Side-chain replacements in a minibinder against a Trichoderma HTH CENPB-type protein

The target was an HTH CENPB-type domain-containing protein from the fungus Trichoderma, and the sequence used may represent one domain of it. The binder was a helical miniprotein of 67 residues.

Target sequence: MPEYTEDNVLSALKDIESGLSQRKASQRWKVPRATLQKRLSGGVTRRQANEHKQRLSKDKEHHLAQWILASDELGFPPSYQEVRDFAAKVVKAGGDDEPLGKAWLENFIRRNTQLKNVKWPHLKGAEGAS

Starting binder sequence: SEEMYRRFRRMAATPEGVARLASLLDRFIEVHVQLLGLRPSPEVYRAYPHFGPIVEAARRVLREVAQ

Structure prediction before any mutation:
Amino acid sequence: MPEYTEDNVLSALKDIESGLSQRKASQRWKVPRATLQKRLSGGVTRRQANEHKQRLSKDKEHHLAQWILASDELGFPPSYQEVRDFAAKVVKAGGDDEPLGKAWLENFIRRNTQLKNVKWPHLKGAEGAS
Amino acid sequence: SEEMYRRFRRMAATPEGVARLASLLDRFIEVHVQLLGLRPSPEVYRAYPHFGPIVEAARRVLREVAQ
């Protein structure tokens, strides 16, 4: 039986959103129509797939990391939540209204290892620290 | 805030520290422009609660030491 990849499914779904019929998208990407119909009816899975992809361009991720580093050098690094809130506004400005998942931040820090040395605010002192 | 102002005042105690603070502030502002395409404004300050206080405190110090 032919195997298909998640990338093929996502590509077929994008073409359907752009107006291509399910039949043509299935043929083009070699994904069973039943698989596409299941994914279309279960929108949550598609949203979850988008959360695993890069949500910021490489340039924007670089600038976000530089912003965090500059804030840290100034002595006032942002909290994890402030980084998520800032990044969410950046993706929204690019037309993506979906919220950033918790895993996105963890992966972002892993991708940008210079951020390991940031003096991240302590969770317990986030509101009550002076 | 006053905590930020005091820190930046200490950083600016030497000519080297003044230059460093000015450079960090310029980079901090420039990154926001690059990320959002916006100059600092009331809308930017509301979206990033720490942005406005940092910029305000640093600019205050730099104005004072330039006199």
């Amino acid at each position: 039986m032919p195997e298909y990849t998640e990338d093929n499914v996502l590509s077929a779904l994008k073409d359907i959103e752009s107006g291509l019929s399910q039949r043509k998208a299935s043929q083009r990407w070699k994904v069973p129509r039943a698989t596409l119909q299941k994914r279309l009816s279960g929108g949550v899975t598609r949203r979850q797939a988008n959360e695993h992809k890069q949500r910021l361009s490489k340039d924007k991720e670089h600038h976000l990391a530089q912003w965090i580093l500059a804030s840290d050098e100034l002595g006032f690094p942002p909290s994890y939540q402030e980084v998520r809130d800032f990044a969410a506004k950046v993706v929204k400005a690019g037309g993506d209204d979906e919220p950033l998942g918790k895993a996105w931040l963890e992966n972002f820090i892993r991708r940008n290892t210079q951020l390991k040395n940031v003096k991240w605010p302590h969770l317990k002192g986030a509101e009550g620290a002076s | 805030s006053e905590e930020m102002y005091r820190r930046f005042r200490r950083m600016a105690a030497t000519p080297e520290g003044v230059a460093r603070l000015a450079s960090l502030l310029d980079r901090f502002i420039e990154v926001h422009v690059q990320l959002l395409g916006l100059r600092p404004s009331p809308e930017v300050y509301r979206a990033y609660p720490h942005f406005g206080p940092i910029v305000e405190a640093a600019r205050r110090v730099l104005r004072e030491v330039a006199q």

The site comprised a target helix running from Lys60 through Trp67 to Leu74, a loop bearing Phe76, and a further helical stretch presenting Glu82, Phe86, Lys89 and Val90. All structures and changes in binding described here were computed, and none was measured in the laboratory. Each candidate was made from, and compared with, the best design so far, called the reference.

1. The first replacement was F8V, in binder helix 1, where Phe8 rested against the target's Leu74 and Phe76. It was predicted to hurt binding. The candidate could not be placed on the target with confidence, so its contacts were unknown. The short, branched valine probably could not cover the nonpolar surface reached by the ring.

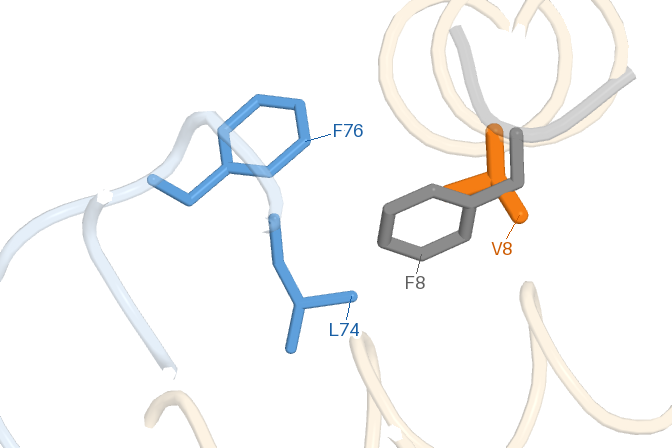
F8V is laid onto the earlier design's pose beside target Leu74 and Phe76, with the old side chain gray, the new one orange and target residues blue. Each close-up shows one of several predicted models, with close polar atoms joined by dashes; the discussion ignores those that don't recur across predictions.

2. Leu35, in binder helix 2, touched target Lys60, His63, Leu64 and Phe86, with a backbone hydrogen bond to Lys60. L35M, applied to this binder, yielded predicted binding about equal to the reference. Methionine kept His63, Leu64 and Phe86 and exchanged Lys60 for Val90. Binder Leu36 lost its own Val90 contact, and binder Arg27 its salt bridge to Glu73. The flexible nonpolar chain apparently substituted for leucine without advantage.

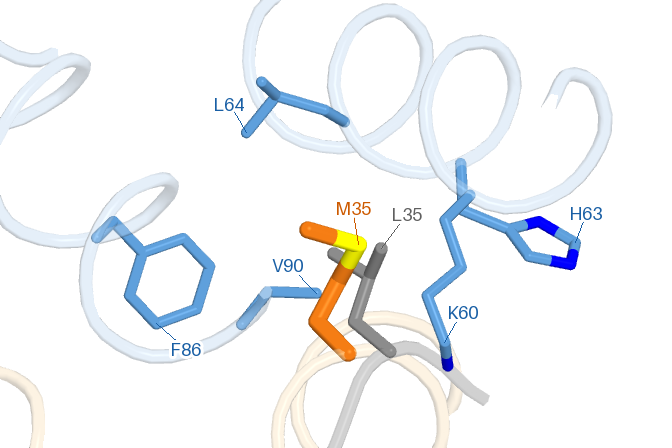
L35M is shown among target Lys60, His63, Leu64, Phe86 and Val90.

3. L24W enlarged a helix 2 leucine that lay against target Glu73 and Leu74. With this replacement, the modelled hold on the target loosened. No reliable arrangement of the complex emerged, but the fused rings of tryptophan may have been too bulky for the space.

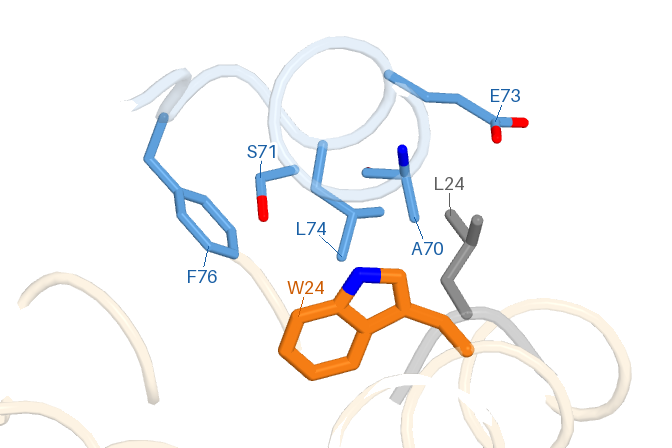
L24W is shown with target Ala70, Ser71, Glu73, Leu74 and Phe76.

4. M4D put an acid in helix 1, where Met4 had leaned on the target's Phe76. In this candidate, interaction was predicted to be disfavoured. The complex was too uncertain for contacts to be assigned. A short, charged aspartate would be a poor partner for an aromatic ring, which plausibly explained the loss.

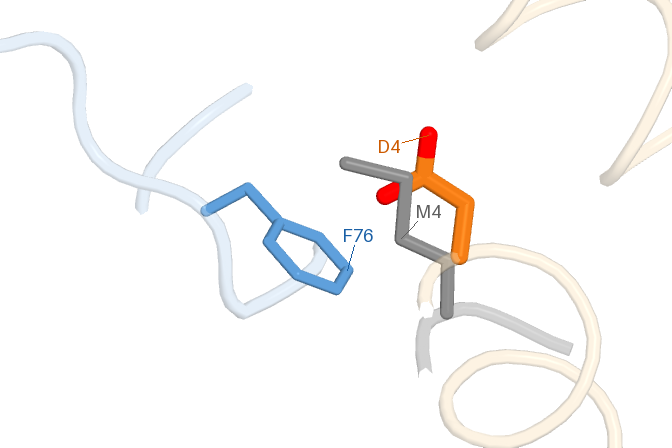
M4D is shown beside target Phe76.

5. L35D placed aspartate at the position contacting target Lys60, His63, Leu64 and Phe86. In essence, it moved computed binding neither up nor down. Asp35 retained the backbone hydrogen bond to Lys60 but packed only against His63, which binder Gln34 ceased to pack against. Binder Leu36 now reached His63 and Leu64, and binder Leu38 reached Phe86, so neighbouring leucines seemed to compensate.

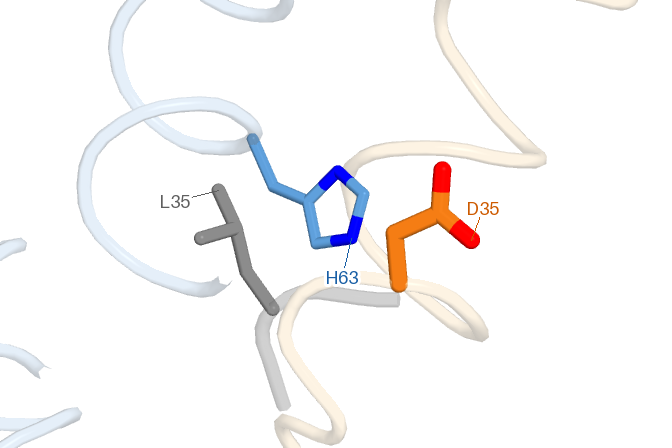
L35D is shown near target His63, with the old binder laid onto the new pose.

6. Next came L24Y, at the leucine adjoining target Glu73 and Leu74. It made little difference to predicted binding. The binder shifted, and Tyr24 hydrogen-bonded to target Trp67 while lying against Trp67, Ala70, Ser71 and Leu74. Binder Met11, Val31 and His50 gained contacts, whereas Arg7 lost packing and Arg27 lost its salt bridge. Gains and losses appeared to cancel.

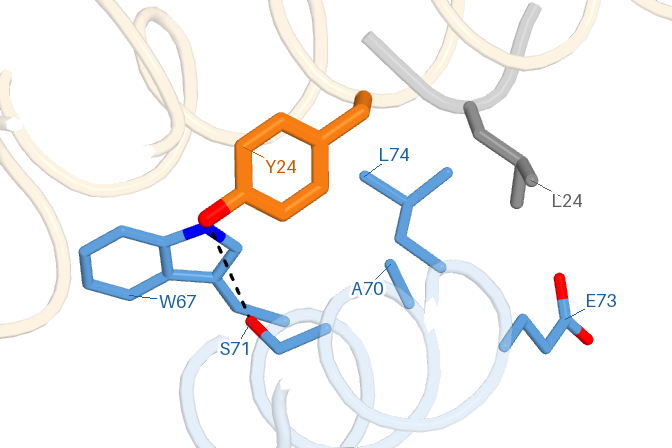
L24Y is shown with target Trp67, Ala70, Ser71, Glu73 and Leu74.

7. L35Q introduced a neutral amide where leucine had met target Lys60, His63, Leu64 and Phe86. It yielded a binder computed to be roughly equivalent to the reference. Gln35 made backbone hydrogen bonds to Lys60 and His63 and packed against the latter. Binder Leu36 and Leu38 gained the same contacts as with aspartate, again suggesting that they could cover for a polar neighbour.

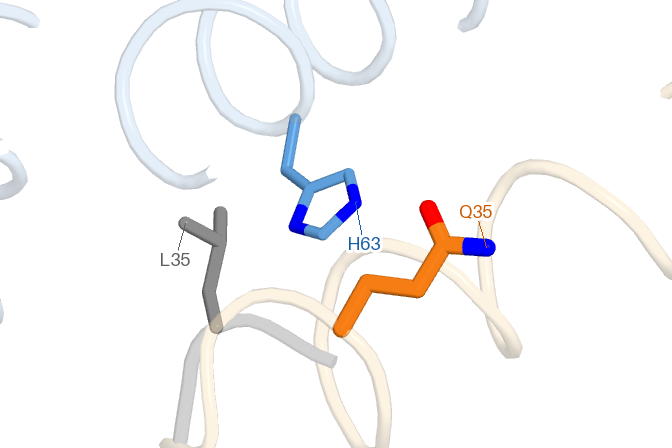
L35Q is shown near target His63, with the old binder laid onto the new pose.

8. E3L replaced a helix 1 glutamate that only grazed target Phe76. With leucine there, the predicted hold was essentially unchanged. Leu3 found no consistent partner, and the salt bridge from binder Arg27 to target Glu73 disappeared. The position was probably too peripheral for added hydrophobicity to help.

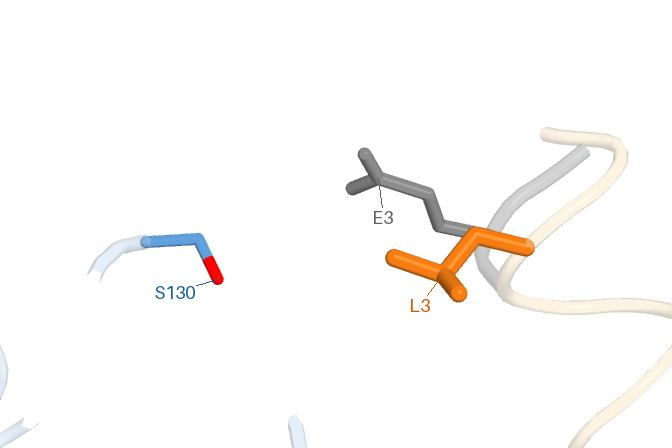
E3L is shown with target Ser130.

9. I54N altered helix 4, where Ile54 made only glancing contact with target Leu74 and Phe76. Modelled interaction was disfavoured in this candidate, and no dependable binding geometry was obtained. Such light contacts hardly explained the result. A nonpolar side chain here may have supported the binder's own fold.

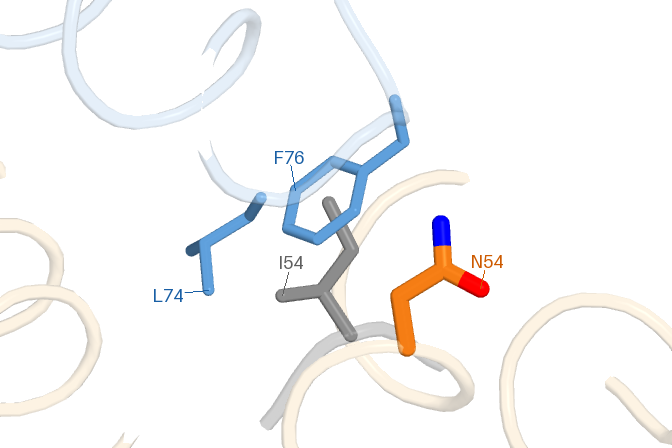
I54N is shown beside target Leu74 and Phe76.

10. E3S shortened the glutamate at the fringe of target Phe76 and removed its charge. It left predicted binding about where it had been. Ser3 had no persistent contact with the target. Since acidic, nonpolar and small polar residues fared alike, this side chain probably contributed little.

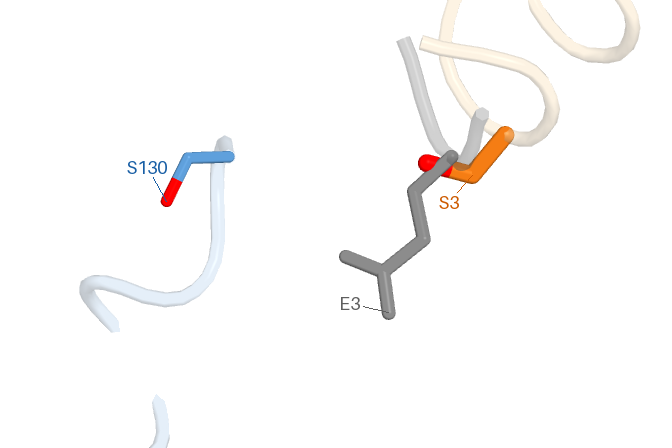
E3S is shown with target Ser130.

11. The next case, I54V, trimmed one carbon from the isoleucine that brushed target Leu74 and Phe76. It did not appreciably change computed binding. Val54 still grazed Leu74, although binder Phe28 lost contact with target Ala70. The contrast with asparagine suggested that nonpolar character mattered more here than exact size.

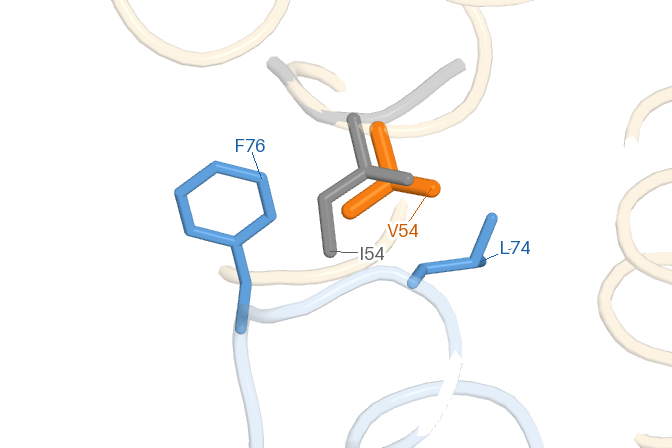
I54V is shown beside target Leu74 and Phe76.

12. F8K exchanged the ring lying on target Leu74 and Phe76 for a long, positively charged chain. It yielded a looser binder in the prediction, with no trustworthy placement on the target. Neither lysine nor valine had matched phenylalanine, which implied that this patch preferred a broad nonpolar partner. The starting design remained the reference.

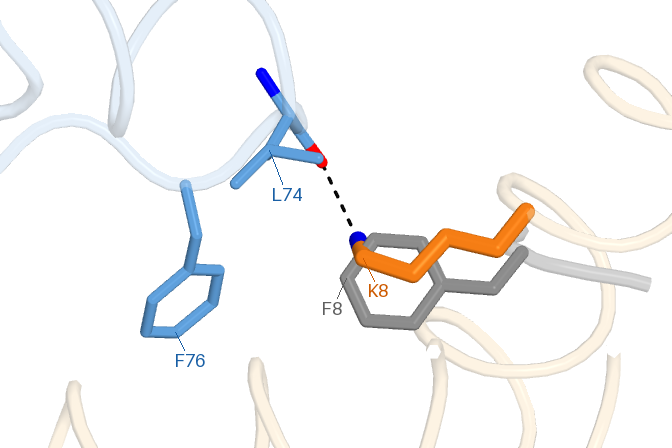
F8K is shown beside target Leu74 and Phe76.

13. R7H replaced a helix 1 arginine that lay along target Leu74, Gly75 and Phe76 and hydrogen-bonded to the Leu74 backbone. With histidine, the predicted hold tightened, and the candidate became the reference. His7 preserved the hydrogen bond and packed against Phe76 alone. Binder Arg27 gained a hydrogen bond to target Gln66, while binder Val31 lost contact with His63. The compact ring may have supplied the useful interactions with less flexibility to surrender on binding.

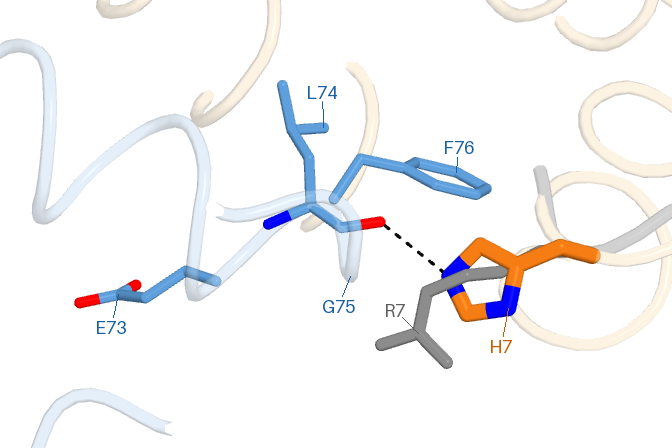
R7H is shown with target Glu73, Leu74, Gly75 and Phe76.

14. P53R changed a helix 4 proline that had no regular contact with the target. Interaction was predicted to be favoured, and the replacement was carried forward with R7H. Arg53 formed a salt bridge with target Glu82. Binder His50 gained packing against Trp67 and a hydrogen bond to the Phe76 backbone, and binder Ala47 gained a backbone hydrogen bond to Lys89. Charge pairing was a likely cause, although removing proline may also have steadied the helix.

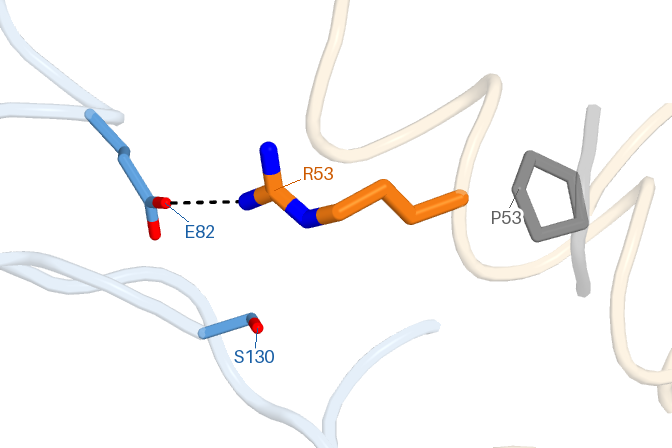
P53R is shown with target Glu82 and Ser130.

15. F28S removed a helix 2 ring that, in the current reference, sat against target Trp67, Ala70, Ser71 and Leu74. It pushed computed binding downward. Ser28 scarcely reached Trp67 and Ala70, and binder Ile54 lost its packing against target Phe76. The small polar residue presumably left a gap in the hydrophobic centre of the interface.

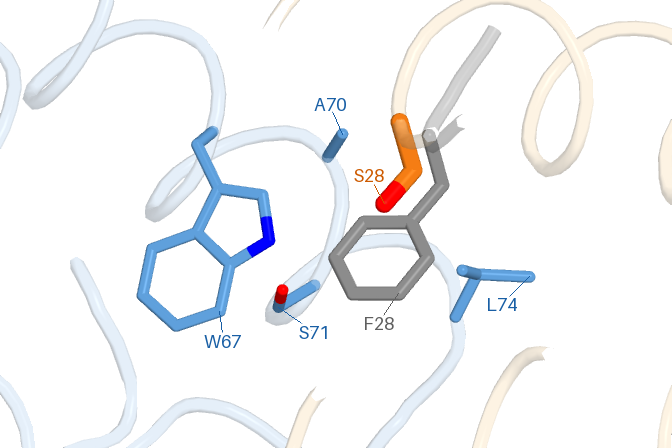
F28S is shown among target Trp67, Ala70, Ser71 and Leu74.

16. F51R concerned a helix 4 phenylalanine in marginal contact with target Trp67. The replacement was predicted to hurt binding. Arg51 made no lasting contact with the target, a change too small to account readily for the outcome. The ring may have braced the binder's helices in a way that a charged chain could not.

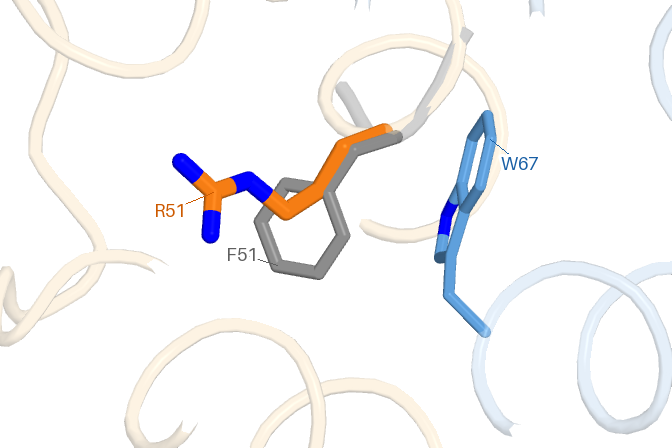
F51R is shown beside target Trp67.

17. L36T put a smaller, hydroxyl-bearing residue in helix 2, where Leu36 had touched target Phe86 and Val90. Applied to the reference, it yielded a binder predicted to be far tighter, and it was retained. Thr36 packed against Phe86 alone, so the contacts did not explain the large gain. One possibility was that the shorter side chain let this end of the helix settle more comfortably.

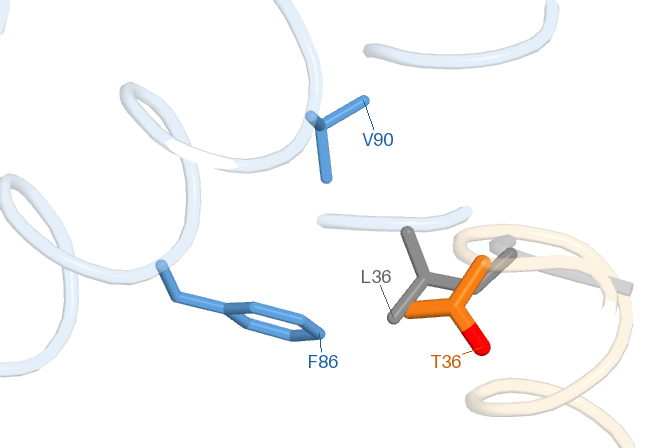
L36T is shown beside target Phe86 and Val90.

18. F28W enlarged the ring seated against target Trp67, Ala70, Ser71 and Leu74. With tryptophan, the modelled hold loosened greatly, and the replacement was not kept. Trp28 touched the same residues and hydrogen-bonded to Ser71, while binder His50 lost its own bond to that serine. The larger ring may have crowded the site and displaced His50. Together with the serine result, this suggested a space closely fitted to phenylalanine.

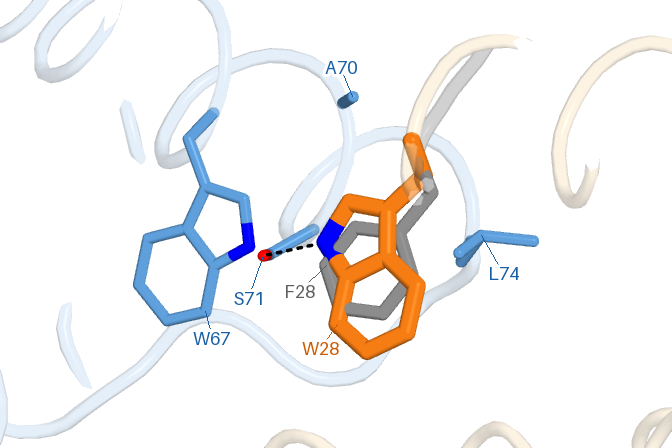
F28W is shown among target Trp67, Ala70, Ser71 and Leu74.

The best design was candidate 17, which combined R7H, P53R and L36T. Its predicted binding was far better than that of the starting design, and its interface was modelled with confidence.

Final binder sequence: SEEMYRHFRRMAATPEGVARLASLLDRFIEVHVQLTGLRPSPEVYRAYPHFGRIVEAARRVLREVAQ

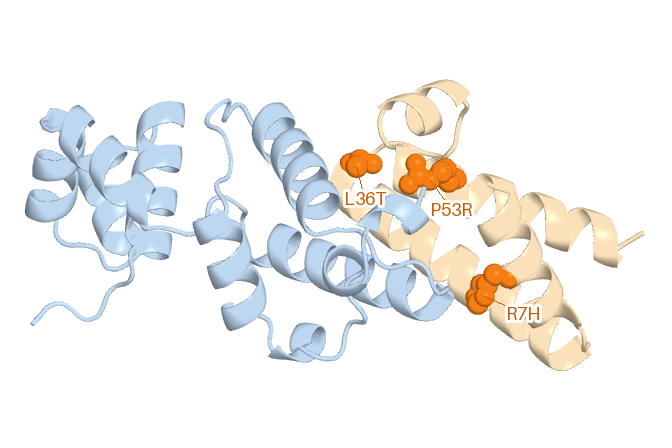
The whole final complex is shown with the target pale blue, the binder pale orange and the side chains that differ from the start as orange spheres.

Overall, the predictions favoured a binder with a closely fitted nonpolar centre. Phenylalanine at position 28 covered the target helix between Trp67 and Leu74, while binder Met4, Phe8 and Leu24 gathered around the patch formed by target Leu74 and Phe76. Around this centre, they favoured histidine at position 7 to bond with the target's Leu74 backbone, arginine at 53 to pair with Glu82, and threonine over leucine at 36, beside Phe86. Binder His50 also engaged the target extensively in the final model, although it was never varied. Positions 51 and 54 appeared to need nonpolar side chains despite their modest contact with the target, whereas positions 3 and 35 tolerated varied chemistry.

The replacements to avoid, according to the predictions, were aspartate at position 4, a small or charged residue at 8, arginine at 51, asparagine at 54 and serine at 28. Extra bulk was no remedy either, since tryptophan weakened predicted binding at position 24 and weakened it greatly at 28.